# Replacements in a nanobody directed at a Tim44-like domain-containing protein

Target, a Tim44-like domain-containing protein from Burkholderiaceae: MKNDKRTDSFLTFARTSFLLMQRLWDAGDMEQIRKLVSARLQSRLERDLAARGDRINHTEVKRLDLELIPNSADEIGATVSVRFRGEMREDTDAAIERFEDIWHFLRIDNNEDGWQIDDIEIVI

Starting nanobody, numbered sequentially along its chain: QVQLQESGGGLVQAGGSLRLSCVASGRTSTNDLRVWFRQAPGKERKFVAAIWRSRIKYAESVKGRFTISRDNAKNTVHLQMNSLKPEDTAVYYCHSREIFSAKKYWGKGTQVTVSS

Backbone model:
Amino acid sequence: MKNDKRTDSFLTFARTSFLLMQRLWDAGDMEQIRKLVSARLQSRLERDLAARGDRINHTEVKRLDLELIPNSADEIGATVSVRFRGEMREDTDAAIERFEDIWHFLRIDNNEDGWQIDDIEIVI
Amino acid sequence: QVQLQESGGGLVQAGGSLRLSCVASGRTSTNDLRVWFRQAPGKERKFVAAIWRSRIKYAESVKGRFTISRDNAKNTVHLQMNSLKPEDTAVYYCHSREIFSAKKYWGKGTQVTVSS
Repeated sequence: MKNDKRTDSFLTFARTSFLLMQRLWDAGDMEQIRKLVSARLQSRLERDLAARGDRINHTEVKRLDLELIPNSADEIGATVSVRFRGEMREDTDAAIERFEDIWHFLRIDNNEDGWQIDDIEIVI
Repeated sequence: QVQLQESGGGLVQAGGSLRLSCVASGRTSTNDLRVWFRQAPGKERKFVAAIWRSRIKYAESVKGRFTISRDNAKNTVHLQMNSLKPEDTAVYYCHSREIFSAKKYWGKGTQVTVSS
């Protein structure tokens, strides 16, 4: 079960989603972000982006490791959670910093292959 | 740029109380991780307490005596320190991190001195 083809495919999707969201966030592209996230996450990100203003960020992801969270909370497969661990640098001269976040993906009811990002948690 | 400013430090007798504040200004989010660290003379900086949304974590040495809280309207995090001990003497630092950001922000610190 650990090396399920479905699991590997989802982790590839999750990696792509992380990198895409980071690029969109750096660019302040809320129109594209809205297409990838649930309504509740959209509301939080709109507030945070408004507080940032018109500035453009430049973030380089140096290392990115993914792990499916075992024992997903949703028995019907509607929710999948992924732990992201890695290193990134924001701006050309900044220090490389470690991060650890958990992303919660929610299946889109009208699209059996579609997922939206429902929440992003900072590991405390 | 985010700037963090601590306040509320001072000199207090053992058993006393102090309330620290950490105000965030500049490009700010109510969705950031806010952390208190402390550094005693000649020691390394140590974790004290953290808050993210409704989630809170304390160092074992302060559990039951310190309370972290957040006022989102003022973008301020507080540390209520009760039953203070001489070993709580340190410079207390505020630290912040947001999702999608590699930047970690630190305040300049506020001195807390607890006399026996």

All structures and changes in binding were computed, not measured.

## R55N

Binder Arg55, in CDR2, formed a salt bridge with target Glu121. The predicted change in binding for R55N was negligible, and the starting design remained the running best. Asparagine only grazed target Ile124, suggesting that the bridge contributed little.

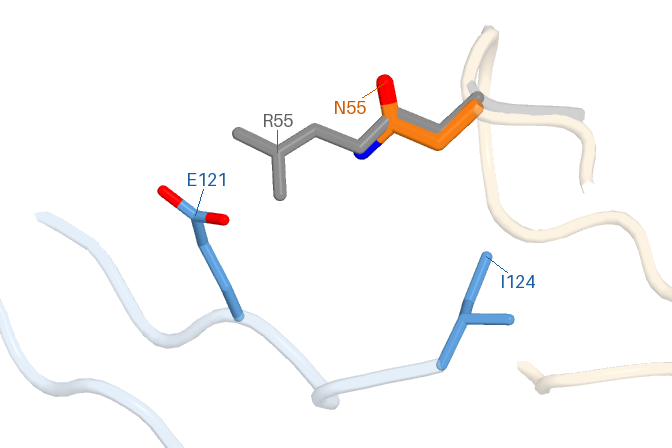
R55N near target Glu121 and Ile124, with the old side chain gray, the new one orange and target residues blue. Dashes in these pictures mark polar contacts in a single prediction; the text counts only contacts that most of the models share.

## L33V and A102S

Leu33 in CDR1 touched target Ile122 and Ile124, while Ala102 in CDR3 lay along target Met88, Arg89 and Glu90. Versus the running best, this mutant was predicted to be the weaker binder and was dropped. Valine kept both isoleucine contacts; serine added a hydrogen bond to the Glu90 backbone but left Arg89. A hydroxyl may be unwelcome beside Met88, although neither replacement was isolated.

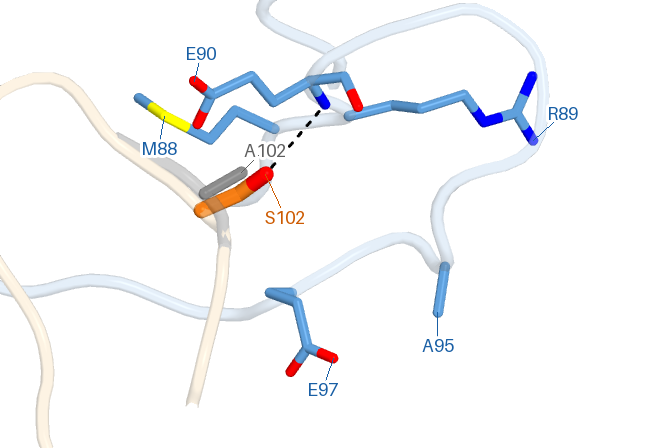
A102S with target Met88, Arg89, Glu90 and Glu97.

## I99R

Ile99 in CDR3 rested against target strand residues Ile120 and Ile122. Modelled engagement of the target waned sharply with I99R, which was discarded. Arginine retained those contacts and reached target Asp48, but the salt bridge probably could not repay the cost of placing a charge on a hydrophobic surface.

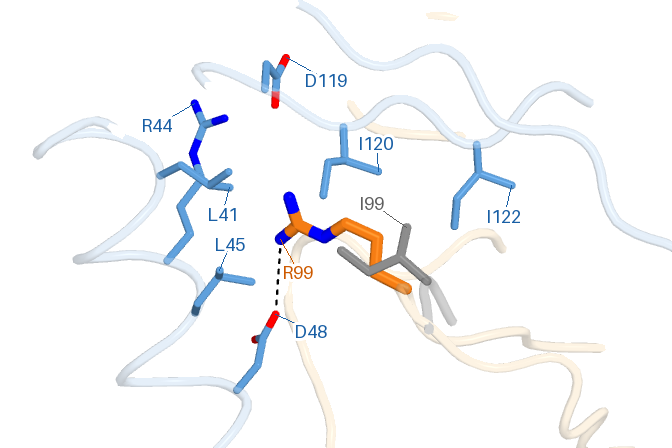
I99R with target Asp48, Ile120 and Ile122.

## F100T

Phe100 in CDR3 sat among target Met21, Gln22, Trp25, Leu45, Trp103 and Ile120. With F100T, the binder's predicted hold loosened greatly, and the mutant was set aside. Threonine hydrogen-bonded to Trp25 but lost Met21, Trp103 and Ile120. It was probably too small and polar for this pocket.

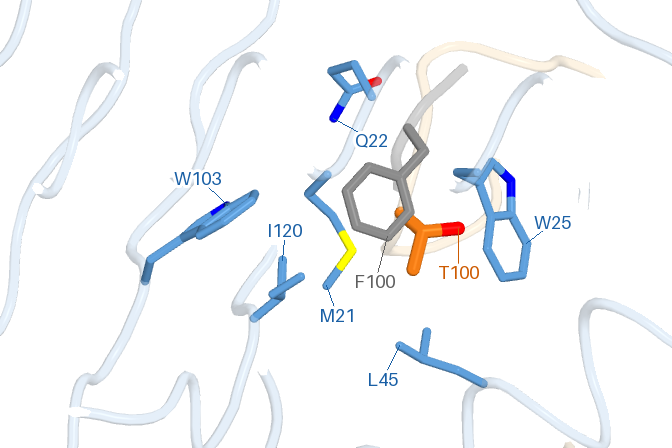
F100T with target Met21, Trp25, Trp103 and Ile120.

## T28V and A102K

Thr28 in CDR1 brushed target Ala51, and Ala102 made a backbone hydrogen bond to target Glu90. Computed association deteriorated severely, so neither replacement was kept. Valine remained peripheral. Lysine lost the Glu90 bond and paired with target Asp101, while binder Arg97 and Ser101 lost their bonds to Asp101 and Glu90, respectively. This rearrangement made lysine the likelier cause.

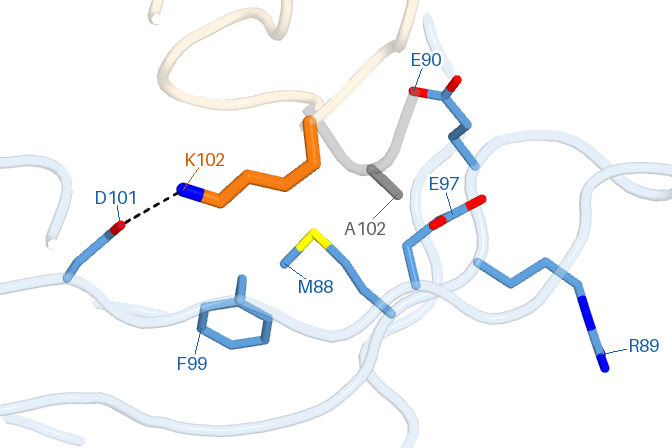
A102K with target Met88, Glu90, Phe99 and Asp101.

## T28Y and S101H

Thr28 lay at the margin near target Ala51, and Ser101 in CDR3 hydrogen-bonded to target Glu90. Introducing both replacements was expected to weaken binding, and the running best stood. Tyrosine gained nothing. Histidine moved to target Met88, Phe99 and Asp101, and binder Arg97 lost its salt bridge, possibly through crowding.

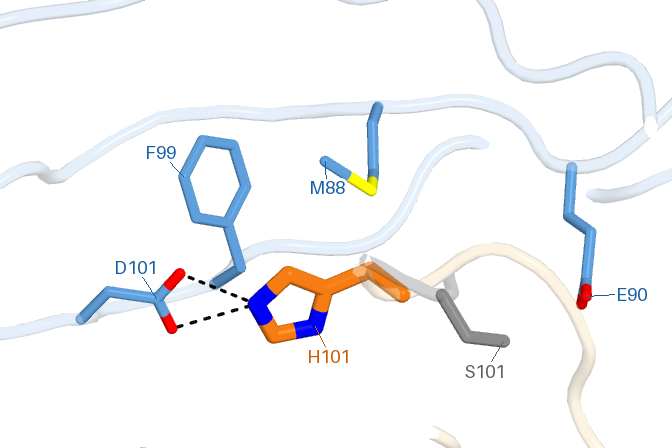
S101H with target Met88, Glu90, Phe99 and Asp101.

## L33V and F100L

Leu33 contacted target Ile122 and Ile124, and Phe100 occupied the pocket around target Trp25. The predicted change in binding was an increase, making this mutant the running best. Leucine preserved the hydrophobic contacts and the backbone hydrogen bond to target Gln22, so an aromatic ring appeared unnecessary. Valine touched only Ile122, and nearby binder Asn31 gained hydrogen bonds to target Asp48 and the Arg44 backbone. Either replacement could have produced the gain.

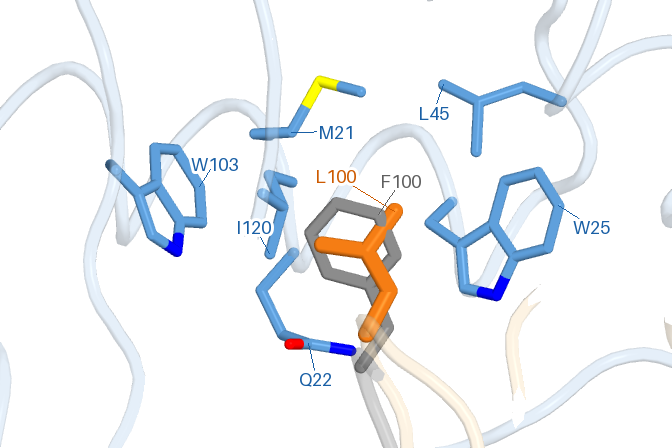
F100L with target Met21, Trp25, Leu45 and Trp103.

## T30Y

Thr30 in CDR1 skimmed target helix residues Arg47 and Asp48. T30Y was predicted to bind about as well as the running best and was not adopted. Tyrosine lay against Arg47 and made a backbone hydrogen bond to Asp48, contacts perhaps too exposed to matter.

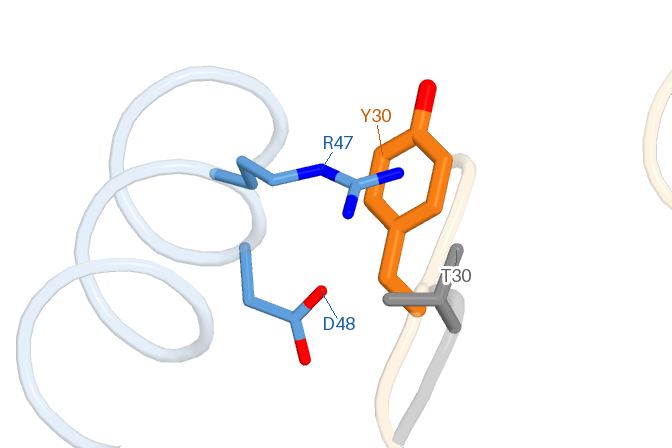
T30Y with target Arg47 and Asp48.

## R55P

Binder Arg55 still paired with target Glu121. Modelled engagement persisted essentially unchanged with R55P, and arginine was retained. Proline made no lasting target contact, again suggesting a dispensable salt bridge.

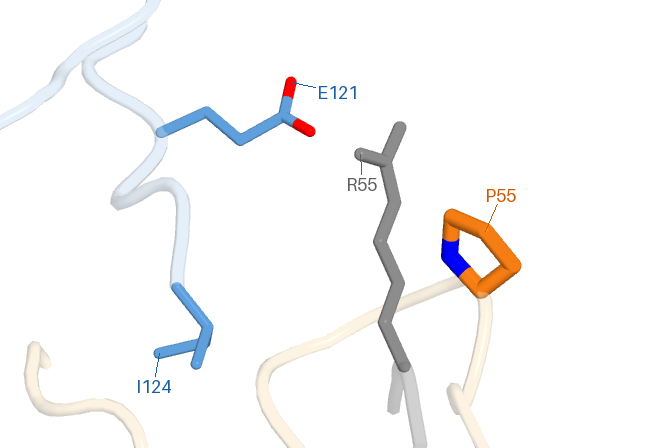
R55P near target Glu121 and Ile124.

## R55G

This replacement removed the side chain that bridged to target Glu121. The binder's predicted hold was about the same, leaving the running best in place. Glycine had no stable contact, so neither charge nor bulk seemed necessary here.

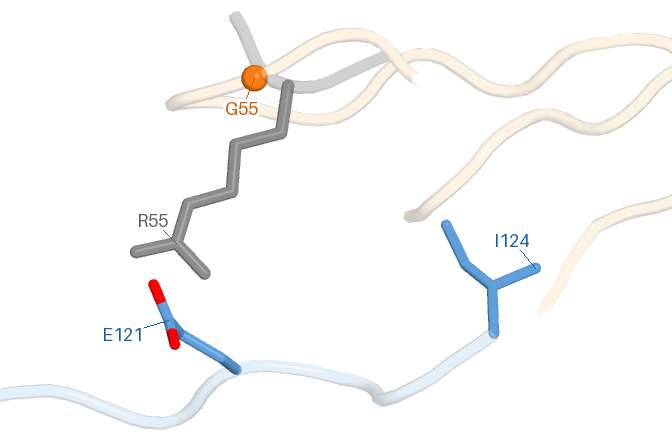
R55G near target Glu121 and Ile124.

## S29W and S101G

Ser29 in CDR1 hydrogen-bonded to target Asp48, as Ser101 did to target Glu90. Computed association deteriorated markedly, and the mutant was dropped. Tryptophan found no stable partner, while the glycine backbone took over the bond to target Gln22 from binder Leu100. Losing hydroxyls that suited acidic partners, or making CDR3 more flexible, could explain the decline.

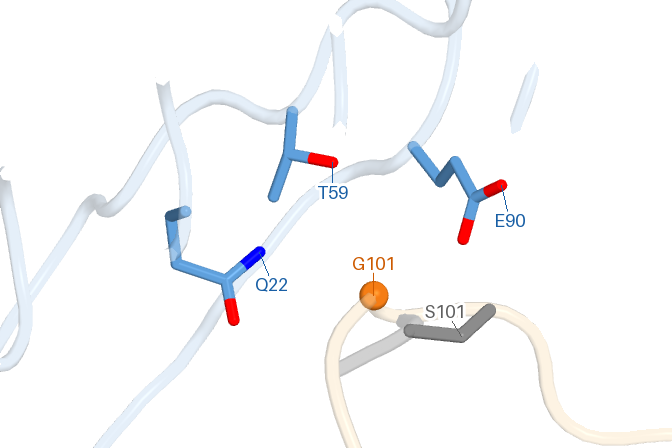
S101G with target Gln22 and Glu90.

## R97N and K103I

In CDR3, Arg97 and Lys103 formed salt bridges with target Asp101 and Asp91, respectively. Together, the replacements were expected to weaken binding greatly and were not kept. Asparagine only brushed target Ile122; isoleucine preserved the contacts with target Glu90. Both bridges vanished, suggesting that this acidic surface favored positive charge.

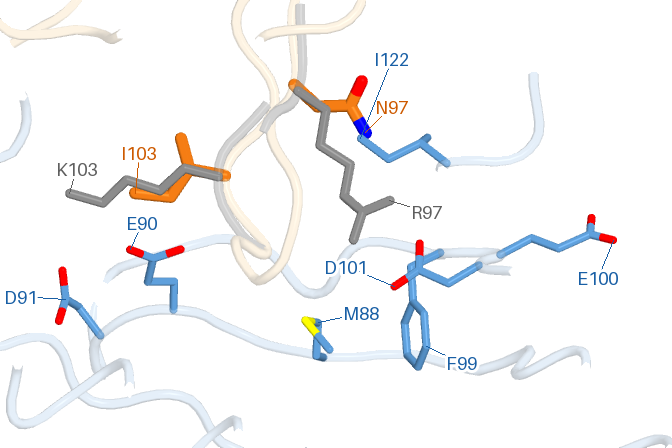
R97N and K103I with target Glu90, Asp91, Asp101 and Ile122.

## L100I

Leu100 reached target Met21, Trp25, Leu45, Trp103 and Ile120. The predicted change in binding for L100I was a decrease, so leucine stayed. Isoleucine lost Trp103, and neighboring binder Ser101 lost its bond to target Glu90. Branching close to the backbone, shared with threonine, probably fitted this pocket poorly.

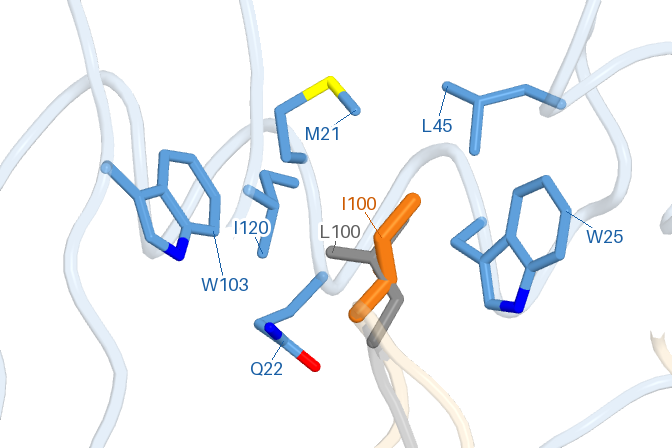
L100I with target Met21, Trp25, Leu45 and Trp103.

## S29A and R97S

Ser29 bonded to target Asp48, and Arg97 to target Asp101. Versus the running best, this mutant was modelled as the weaker binder and was discarded. Alanine touched Asp48 without hydrogen bonding, serine could not replace the salt bridge, and binder Asn31 lost its bonds to the target helix. Any of these losses could have contributed.

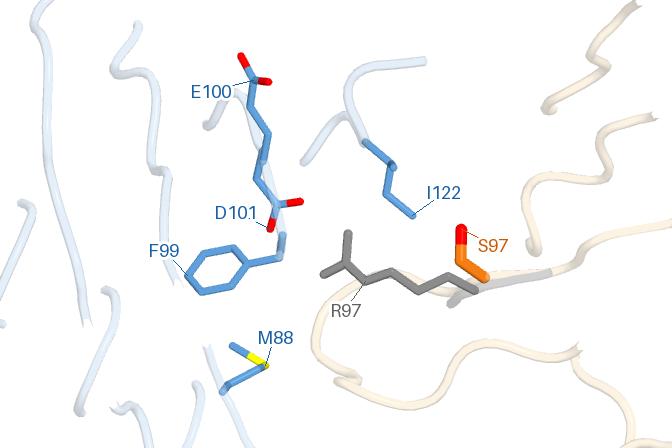
R97S with target Asp101 and Ile122.

## S29G and R97K

These replacements also altered the partners of target Asp48 and Asp101. Predicted engagement waned, and the running best stood. Glycine scarcely reached Asp48, and lysine formed no bridge despite its charge. Arginine's length and forked tip may have mattered, although the missing Ser29 hydroxyl confounded the comparison.

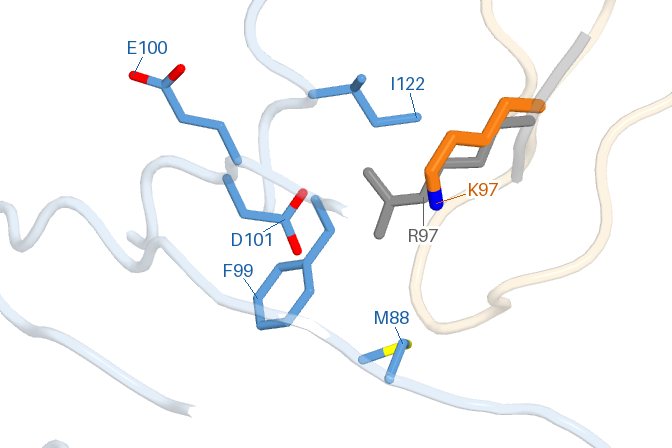
R97K with target Asp101 and Ile122.

## S29N and R53K

Ser29 bonded to target Asp48, while Arg53 in CDR2 paired with target Asp119 and leaned against target Arg44. The binder's computed hold loosened, and both replacements were dropped. Asparagine lost the Asp48 bond. Lysine kept the salt bridge but no longer packed against Arg44, whose like charge remained close. Either change may have been costly.

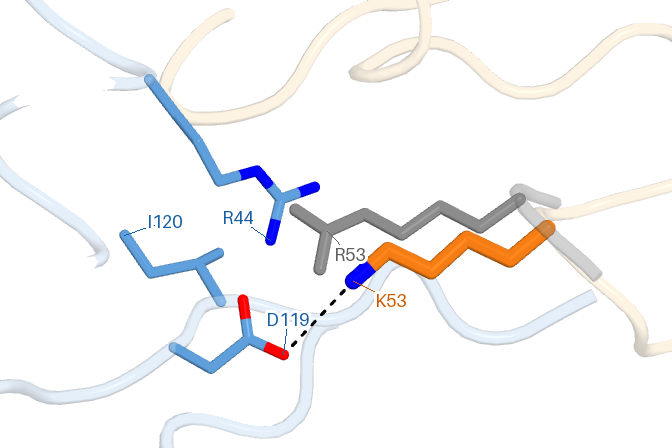
R53K with target Arg44 and Asp119.

## W52Q

Trp52 in CDR2 covered target Glu121, Ile122 and Ile124. With W52Q, predicted association improved, and the mutant became the running best. Glutamine still touched Glu121 and Ile122 and hydrogen-bonded to the backbone of target Ile120 and Ile122. Its amide probably satisfied an exposed strand edge that tryptophan had merely covered. Binder Val33 and Val35 gained contact with Ile124.

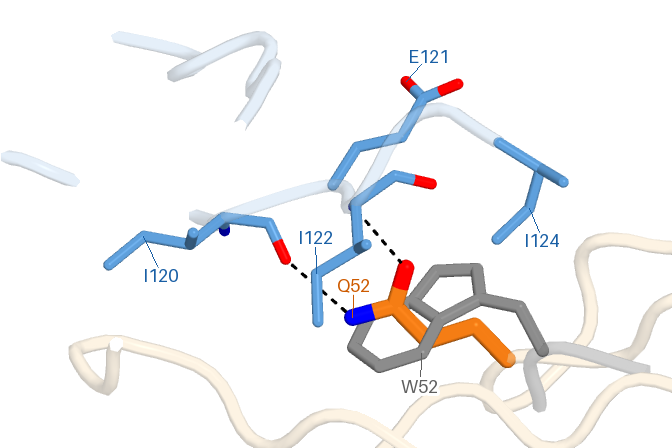
W52Q with target Ile120, Glu121, Ile122 and Ile124.

## A102H

Ala102 touched target Met88 and made a backbone hydrogen bond to target Glu90. Introducing A102H was expected to leave binding about the same, so alanine stayed. Histidine added contacts with target Phe99 and Ile122 and bonded to target Asp101. These gains may have offset the loss of the Glu90 bonds at positions 101 and 102 and of the binder's Arg97 salt bridge.

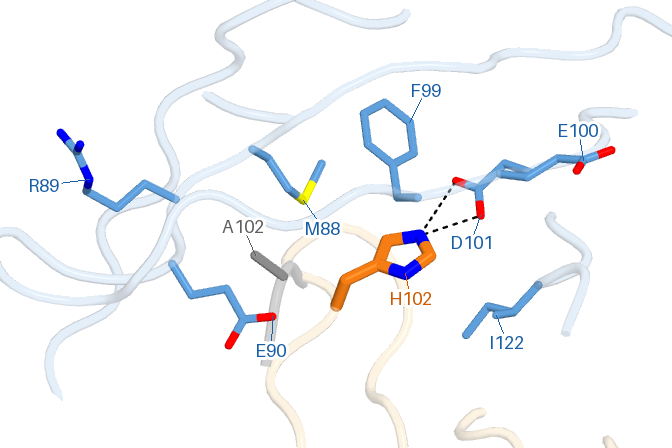
A102H with target Met88, Glu90, Phe99 and Asp101.

## Final design

The best design carried L33V, W52Q and F100L. It had a confidently modelled interface and was predicted to bind far better than the starting nanobody.

Final sequence: QVQLQESGGGLVQAGGSLRLSCVASGRTSTNDVRVWFRQAPGKERKFVAAIQRSRIKYAESVKGRFTISRDNAKNTVHLQMNSLKPEDTAVYYCHSREILSAKKYWGKGTQVTVSS

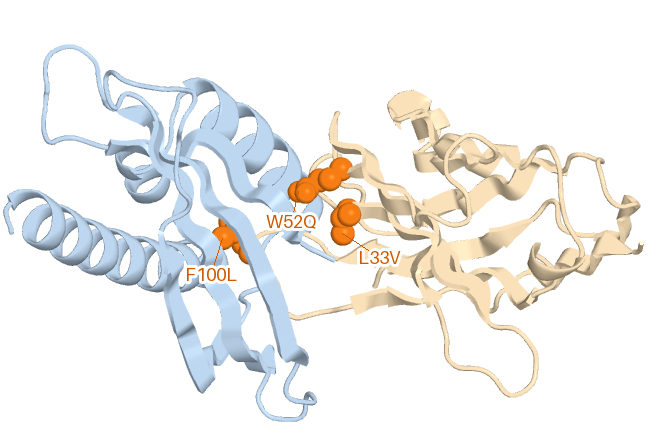
The final complex, with the target pale blue, the binder pale orange and side chains that differ from the start as orange spheres.

## What the predictions favored

The clearest preferences were hydrophobic: isoleucine at binder position 99 against target Ile120 and Ile122, and leucine at 100 in the pocket lined by target Met21, Trp25 and Trp103. Glutamine at 52 suited the target's strand backbone, and valine at 33 accompanied a gain without being tested alone.

Paired replacements gave less certain support to the polar contacts: binder Ser29 with target Asp48, Ser101 with Glu90, Arg53 with Asp119 and Arg44, Arg97 with Asp101, and Lys103 with Asp91. Binder positions 30 and 55 tolerated the changes tried, and 102 accepted alanine or histidine.

The predictions argued against a charge at binder position 99, a small polar or β-branched residue at 100, and probably lysine at 102. A new salt bridge or hydrogen bond offered little when it came at the expense of hydrophobic fit.